# Minibinder edits against a Rhodospirillales thioesterase

The target is a thioesterase family protein from Rhodospirillales, possibly a single domain of it.

Target sequence: MTAIIMGDGGRLVHEEIVQPDWVDYNGHMNVAYYVLVFDHATDAMLGLLDMGDDYRTRTDSSDFVIESHVSYLSEVVKGDPLQVASLLLGFDDKRLHLFHHMYHGQNGQLCATIELMLVHVDMKSRRSAIFPGQVLESLRTFSENQQPFGQPSQCGAVIEIRRR

The starting design is an 81-residue minibinder.

Starting sequence: MRDLDDDIVLPEGPPRNLADLVLAFVRRFPELGRREPSSGTLTFEDEDGNEVVYEMTSRRLPDGAIEQRTRVRFRRVERRR

Folding the sequences together gives this model.
Amino acid sequence: MTAIIMGDGGRLVHEEIVQPDWVDYNGHMNVAYYVLVFDHATDAMLGLLDMGDDYRTRTDSSDFVIESHVSYLSEVVKGDPLQVASLLLGFDDKRLHLFHHMYHGQNGQLCATIELMLVHVDMKSRRSAIFPGQVLESLRTFSENQQPFGQPSQCGAVIEIRRR
Amino acid sequence: MRDLDDDIVLPEGPPRNLADLVLAFVRRFPELGRREPSSGTLTFEDEDGNEVVYEMTSRRLPDGAIEQRTRVRFRRVERRR
């Protein structure tokens, strides 16, 4: 069953089943695999922003996570269906500010969240690079069409925010 | 961010995605994956001598949730001007 989560949770961009290899001896998913599921959601989100695999290969670019903030809220076990809803919180000419909510796909429980700051990087120079105009237009359009959202409570409210 | 101990050497350059970075941290600092307060750093040097410094911290919140933060710092090659 697929649920579309709009508004507070963001756009449903990814679904995944907890794999047997992802759980520890207690049967609970290791924290790294929560992040792997979020990486898959980030890839899906980048695809919606015209920065998918084809873009990255053609331009030899990457979007690098320079800061992340994960909240692990409940355990998940082998076979659990996961759904990830994503928000574009903001962007500038080089950076993306994304947020993902991970829900248990059967009961809707919020299992984890991640707040991400990514920077666009030219892989030859390994320096930050301005998004091409086409990508900036996709970002602007996505932002304008996104449903209104409240600040997620895990966005700094639960965790100390580091000033930059 | 202050410079950190770089005695820890991973076999290849920095991971290109966050999950692989978290796995590298959990292997080196097992407590980061176990819901205990902890912190760790990993430093990588590329072929040109540039350093990439990753810092990860985790802590347990009063409601039982685990918070995990990762910050990446790049030390840039000086520009000639």

The site combines an exposed strand edge, target I66 to Y72, with a helix bearing target A32, V35, L36 and D39. The binder's fourth strand pairs with the edge, and its first helix lies against the target helix. All structures and binding effects here come from computation, not measurement. Each design is built on and compared with the reference, the best design so far.

## The strand edge and its surroundings

The first edit is T70I, where the threonine shares a backbone hydrogen bond with target S68. With T70I, predicted binding comes out stronger than for the starting design. Isoleucine keeps that bond and adds no contact of its own. It may steady the binder's strand by retaining β-branching while adding hydrophobic bulk. This design becomes the reference.

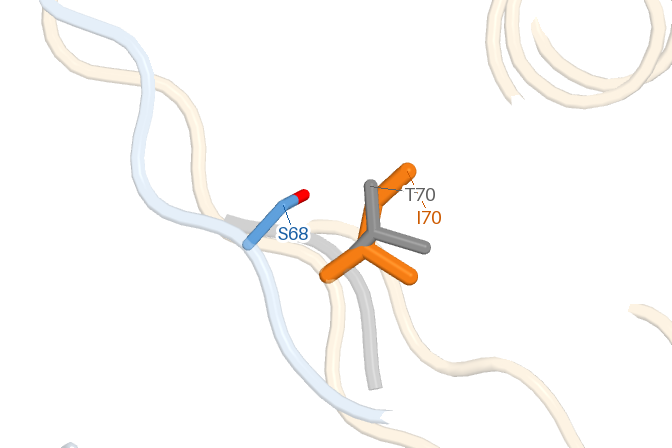
Binder edit T70I beside target S68, with the old side chain gray, the new one orange and target residues blue. Throughout, dashed lines are the polar contacts of just the one model drawn; the discussion ignores those that don't recur across predictions.

The next design combines R2N, E12P and F74Y. Binder R2 has no stable contact, E12 rests on target R126, and F74 lies against target F64 and I66. Modelled binding under these edits is impaired. N2 stays unengaged and P12 still meets target R126, but Y74 loses both partners, and binder I8 and P11 lose hydrogen bonds. A hydroxyl may suit this hydrophobic patch poorly, although no edit is isolated.

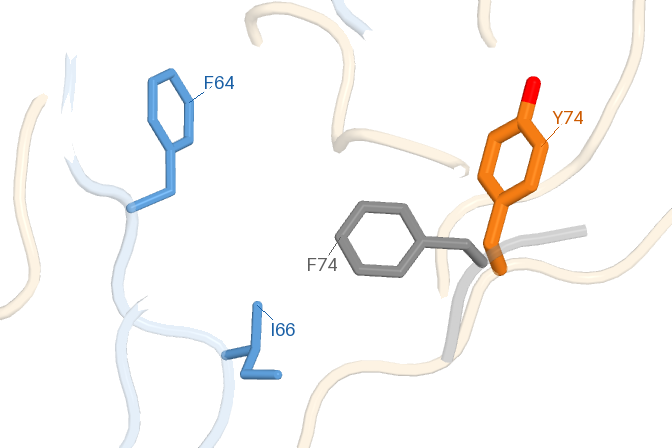
Binder edit F74Y with target F64 and I66.

V9E, A65I and E67S alter binder residues touching target R127, L73 and H69, respectively. The variant shows a predicted affinity loss. I65 still meets target L73 and S67 keeps a hydrogen bond to target H69, but E9 disengages, and binder residues 10 to 12 lose contacts with target R126. Loosening of this segment may explain the loss.

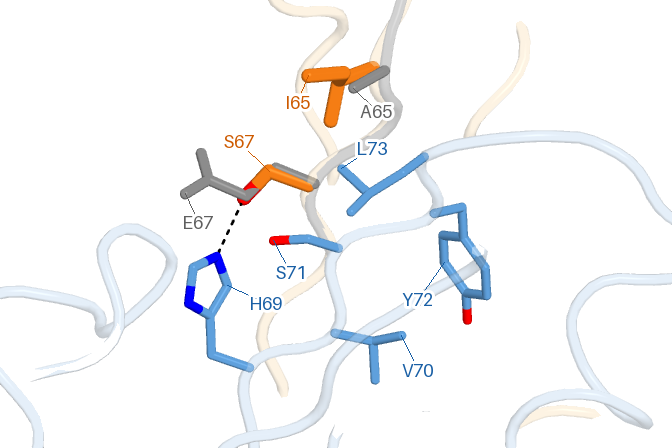
Binder edits A65I and E67S along target H69, V70, S71, Y72 and L73.

N17K, V22I and A65M come next. Binder N17 grazes target D39, V22 sits against target A32 and V35, and A65 meets target L73. Together, the edits leave computed binding about as it is. K17 forms a salt bridge with target D43, and I22 and M65 keep their partners. Losses elsewhere, including a salt bridge from binder R71 to target E67, may offset the gain. The reference is unchanged.

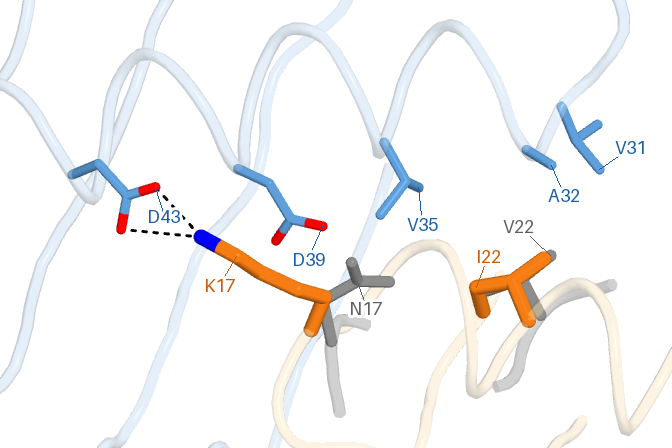
Binder edits V22I and N17K with target V31, A32, V35, D39 and D43.

## The binder's N-terminal segment

P11L replaces a proline whose backbone hydrogen-bonds to target R126. In this variant, the predicted association is weaker than in the reference. L11 makes no lasting contact, and binder I8 and V9 lose contacts with target S128 and R127. Proline's rigid ring probably holds the segment in a shape that fits.

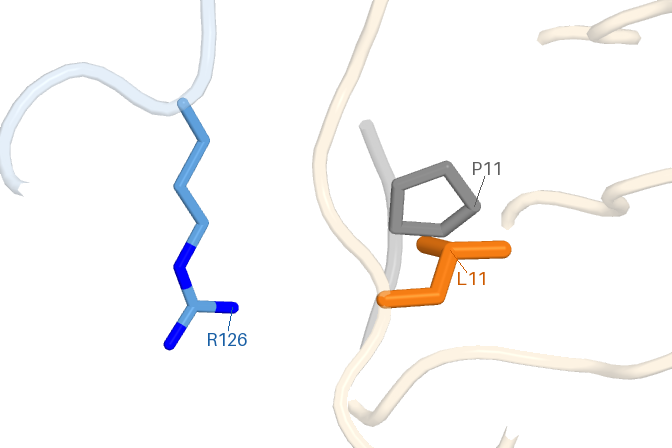
Binder edit P11L near target R126.

I8V shortens a residue that lies against target V119 and S128 and hydrogen-bonds to S128 through its backbone. When it is introduced, predicted binding declines. V8 only brushes target R126 to S128, and binder V9 leaves target R127. The likely cost is the strand pairing lost in this model, which need not be inherent to valine.

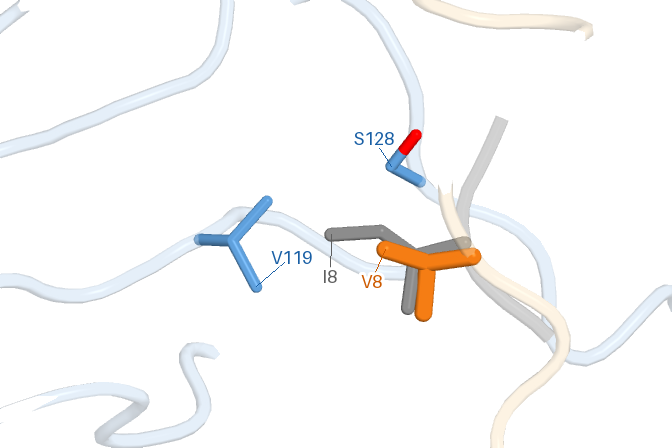
Binder edit I8V with target V119 and S128.

D5N, D6H and Y54H are made together. Binder D5 forms a salt bridge with target R164, the D6 backbone bonds to target K94, and Y54 rests on target F64. With these edits, computed binding comes out far weaker. None of the new residues holds a contact, and binder I8, P11 and E12 also lose interactions. Removing two negative charges near basic target residues may contribute, as may the lost aromatic packing.

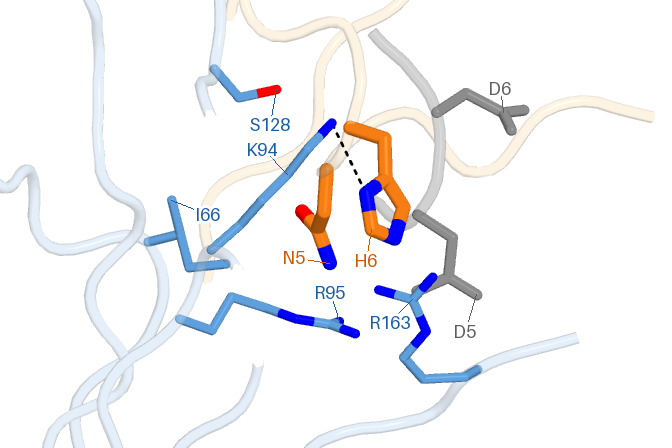
Binder edits D5N and D6H with target I66, K94, R95, S128 and R163, the old binder laid onto the new pose.

## Loops and strand side chains

P37D changes a loop proline with no stable target contact. Predicted binding under P37D is improved. The aspartate does not engage the target either, so contacts do not explain the gain. This design becomes the reference.

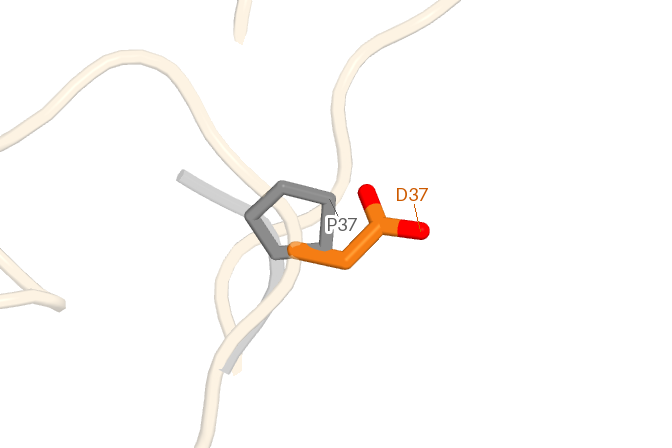
Binder edit P37D, with no target residue close enough to be drawn.

I66V trims a residue that both pairs with target Y72 through its backbone and leans on it. The variant shows approximate parity in predicted affinity. V66 keeps both interactions, suggesting that either β-branched side chain suffices, although binder A65 and E67 each lose a contact. The edit is not carried forward.

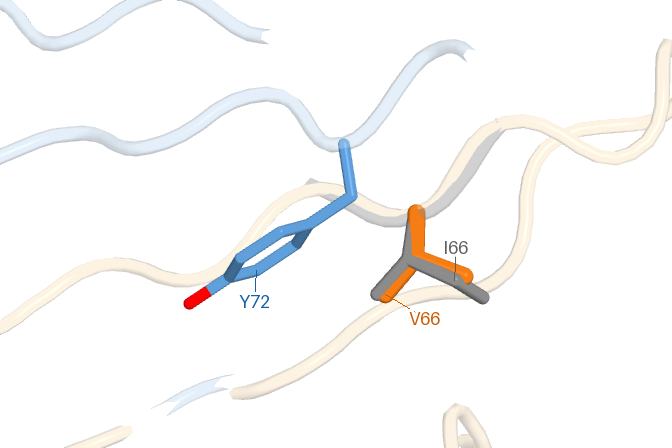
Binder edit I66V against target Y72.

In the reference for L10V, P11W and V72F, binder L10 touches target F64, L10 and P11 hydrogen-bond to target R126, and V72 pairs with and rests on target I66. The edits greatly weaken modelled binding. V10 and F72 keep their contacts, and V10 adds target V121, but W11 loses its hydrogen bond and binder F74 leaves target F64 and I66. Proline loss and crowding by F72 are both plausible causes.

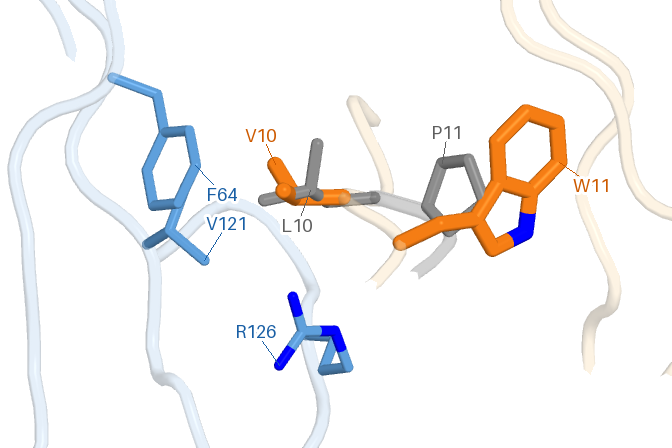
Binder edits L10V and P11W with target F64, V121 and R126.

D3Y, G33M and E67F follow. Binder D3 and G33 graze target R162 and V31, respectively, while E67 touches and hydrogen-bonds to target H69. In this variant, the predicted association is weaker. Y3 is unengaged, M33 settles on target V31, and F67 meets target H69 without the hydrogen bond. The added packing may not repay that polar loss.

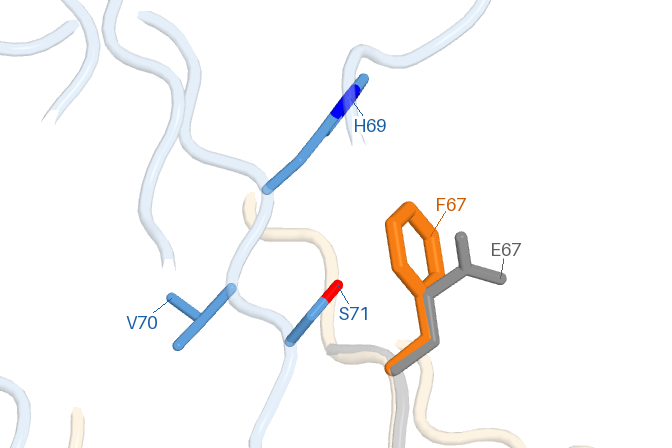
Binder edit E67F with target H69, V70 and S71.

E12D, Y54F and F74I change binder residues resting on target R126, on target F64, and on target F64 and I66, respectively. When they are introduced, computed binding declines. D12 gains a salt bridge with target R126 and F54 keeps its partner, but I74 disengages and binder P11 loses its hydrogen bond. Isoleucine may not fill the space that phenylalanine does, though its effect is not isolated.

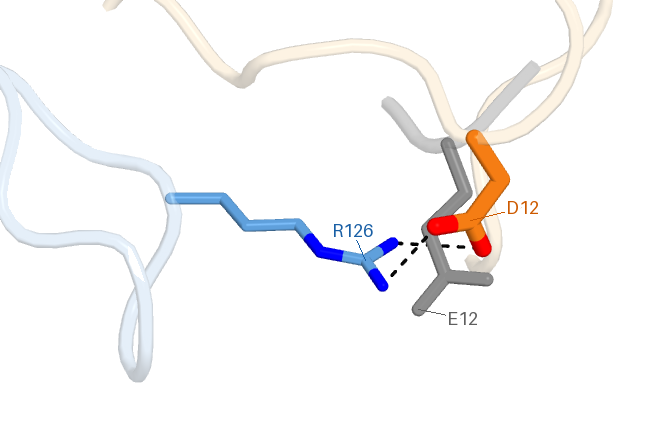
Binder edit E12D beside target R126.

## The pairing strand and its neighbours

R71Q removes a positive charge lying against target E67. With R71Q, predicted binding comes out about equal. Glutamine keeps the contact, so the charge appears dispensable. The reference stays as it is.

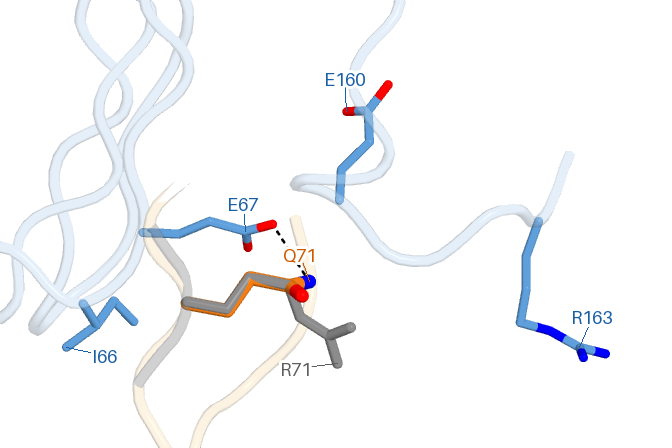
Binder edit R71Q with target I66, E67, E160 and R163.

I70N, R71W and V72L alter consecutive binder residues that meet target S68, E67 and I66, respectively. Modelled binding under these edits is severely impaired. All keep their partners, N70 adds a hydrogen bond to target S68, and L72 reaches target F64 as binder F74 loses it. These contacts do not explain so large a drop. Losing two β-branched residues may destabilize the strand.

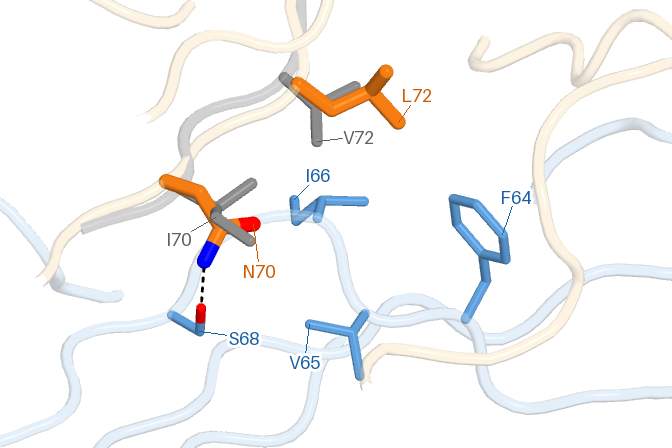
Binder edits V72L and I70N with target F64, V65, I66 and S68.

Another design combines I8V, S38G and V72A. Binder I8 pairs with target S128 and touches target V119, S38 has no stable contact, and V72 pairs with and rests on target I66. The variant shows a predicted affinity gain. V8 loses its packing but this time keeps its hydrogen bonds, G38 stays unengaged, and A72 keeps both interactions. Binder L10 and L18 gain packing on target R126 and V65, respectively. Because I8V alone is unfavorable in an earlier reference, the gain may come from the other edits or from the combination. This design becomes the reference.

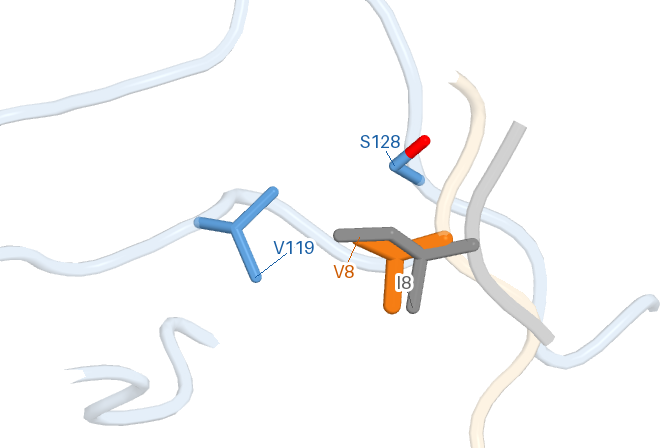
Binder edit I8V with target V119 and S128.

## What the target wants

The best design carries I8V, P37D, S38G, T70I and V72A. It is predicted to bind far better than the start, with a confidently modelled interface.

Final sequence: MRDLDDDVVLPEGPPRNLADLVLAFVRRFPELGRREDGSGTLTFEDEDGNEVVYEMTSRRLPDGAIEQRIRARFRRVERRR

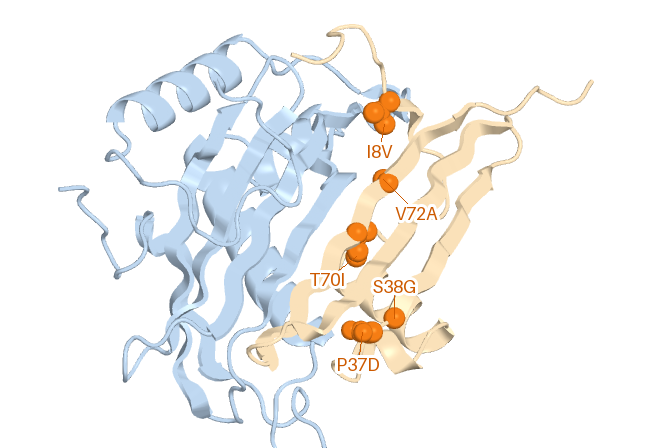
The final complex, with the target pale blue, the binder pale orange and side chains that differ from the start as orange spheres.

The predictions favor a binder that pairs with two target strands. Binder positions 66, 68, 70 and 72 bond through their backbones to target Y72, V70, S68 and I66. Isoleucine or valine suits position 66, isoleucine suits 70, and alanine suffices at 72. Position 67 appears to prefer a hydrogen-bond partner for target H69, while 71 needs no charge. Phenylalanine is favored at 74, where tyrosine and isoleucine both lose contact.

At the second strand, the predictions favor binder residues 8 to 11 lying along target S128 to R126, with hydrophobic side chains at 8 to 10 and proline at 11. Binder D7 adds salt bridges to target K94 and R127. On the helix, binder L18, A19, V22 and L23 cover target A32, V35 and L36, although only position 22 is varied here.

The predictions argue against replacing binder P11 or otherwise loosening that segment. Less certainly, since these edits come only in combinations, they also disfavor removing the N-terminal aspartates, placing asparagine at 70 or enlarging residue 72.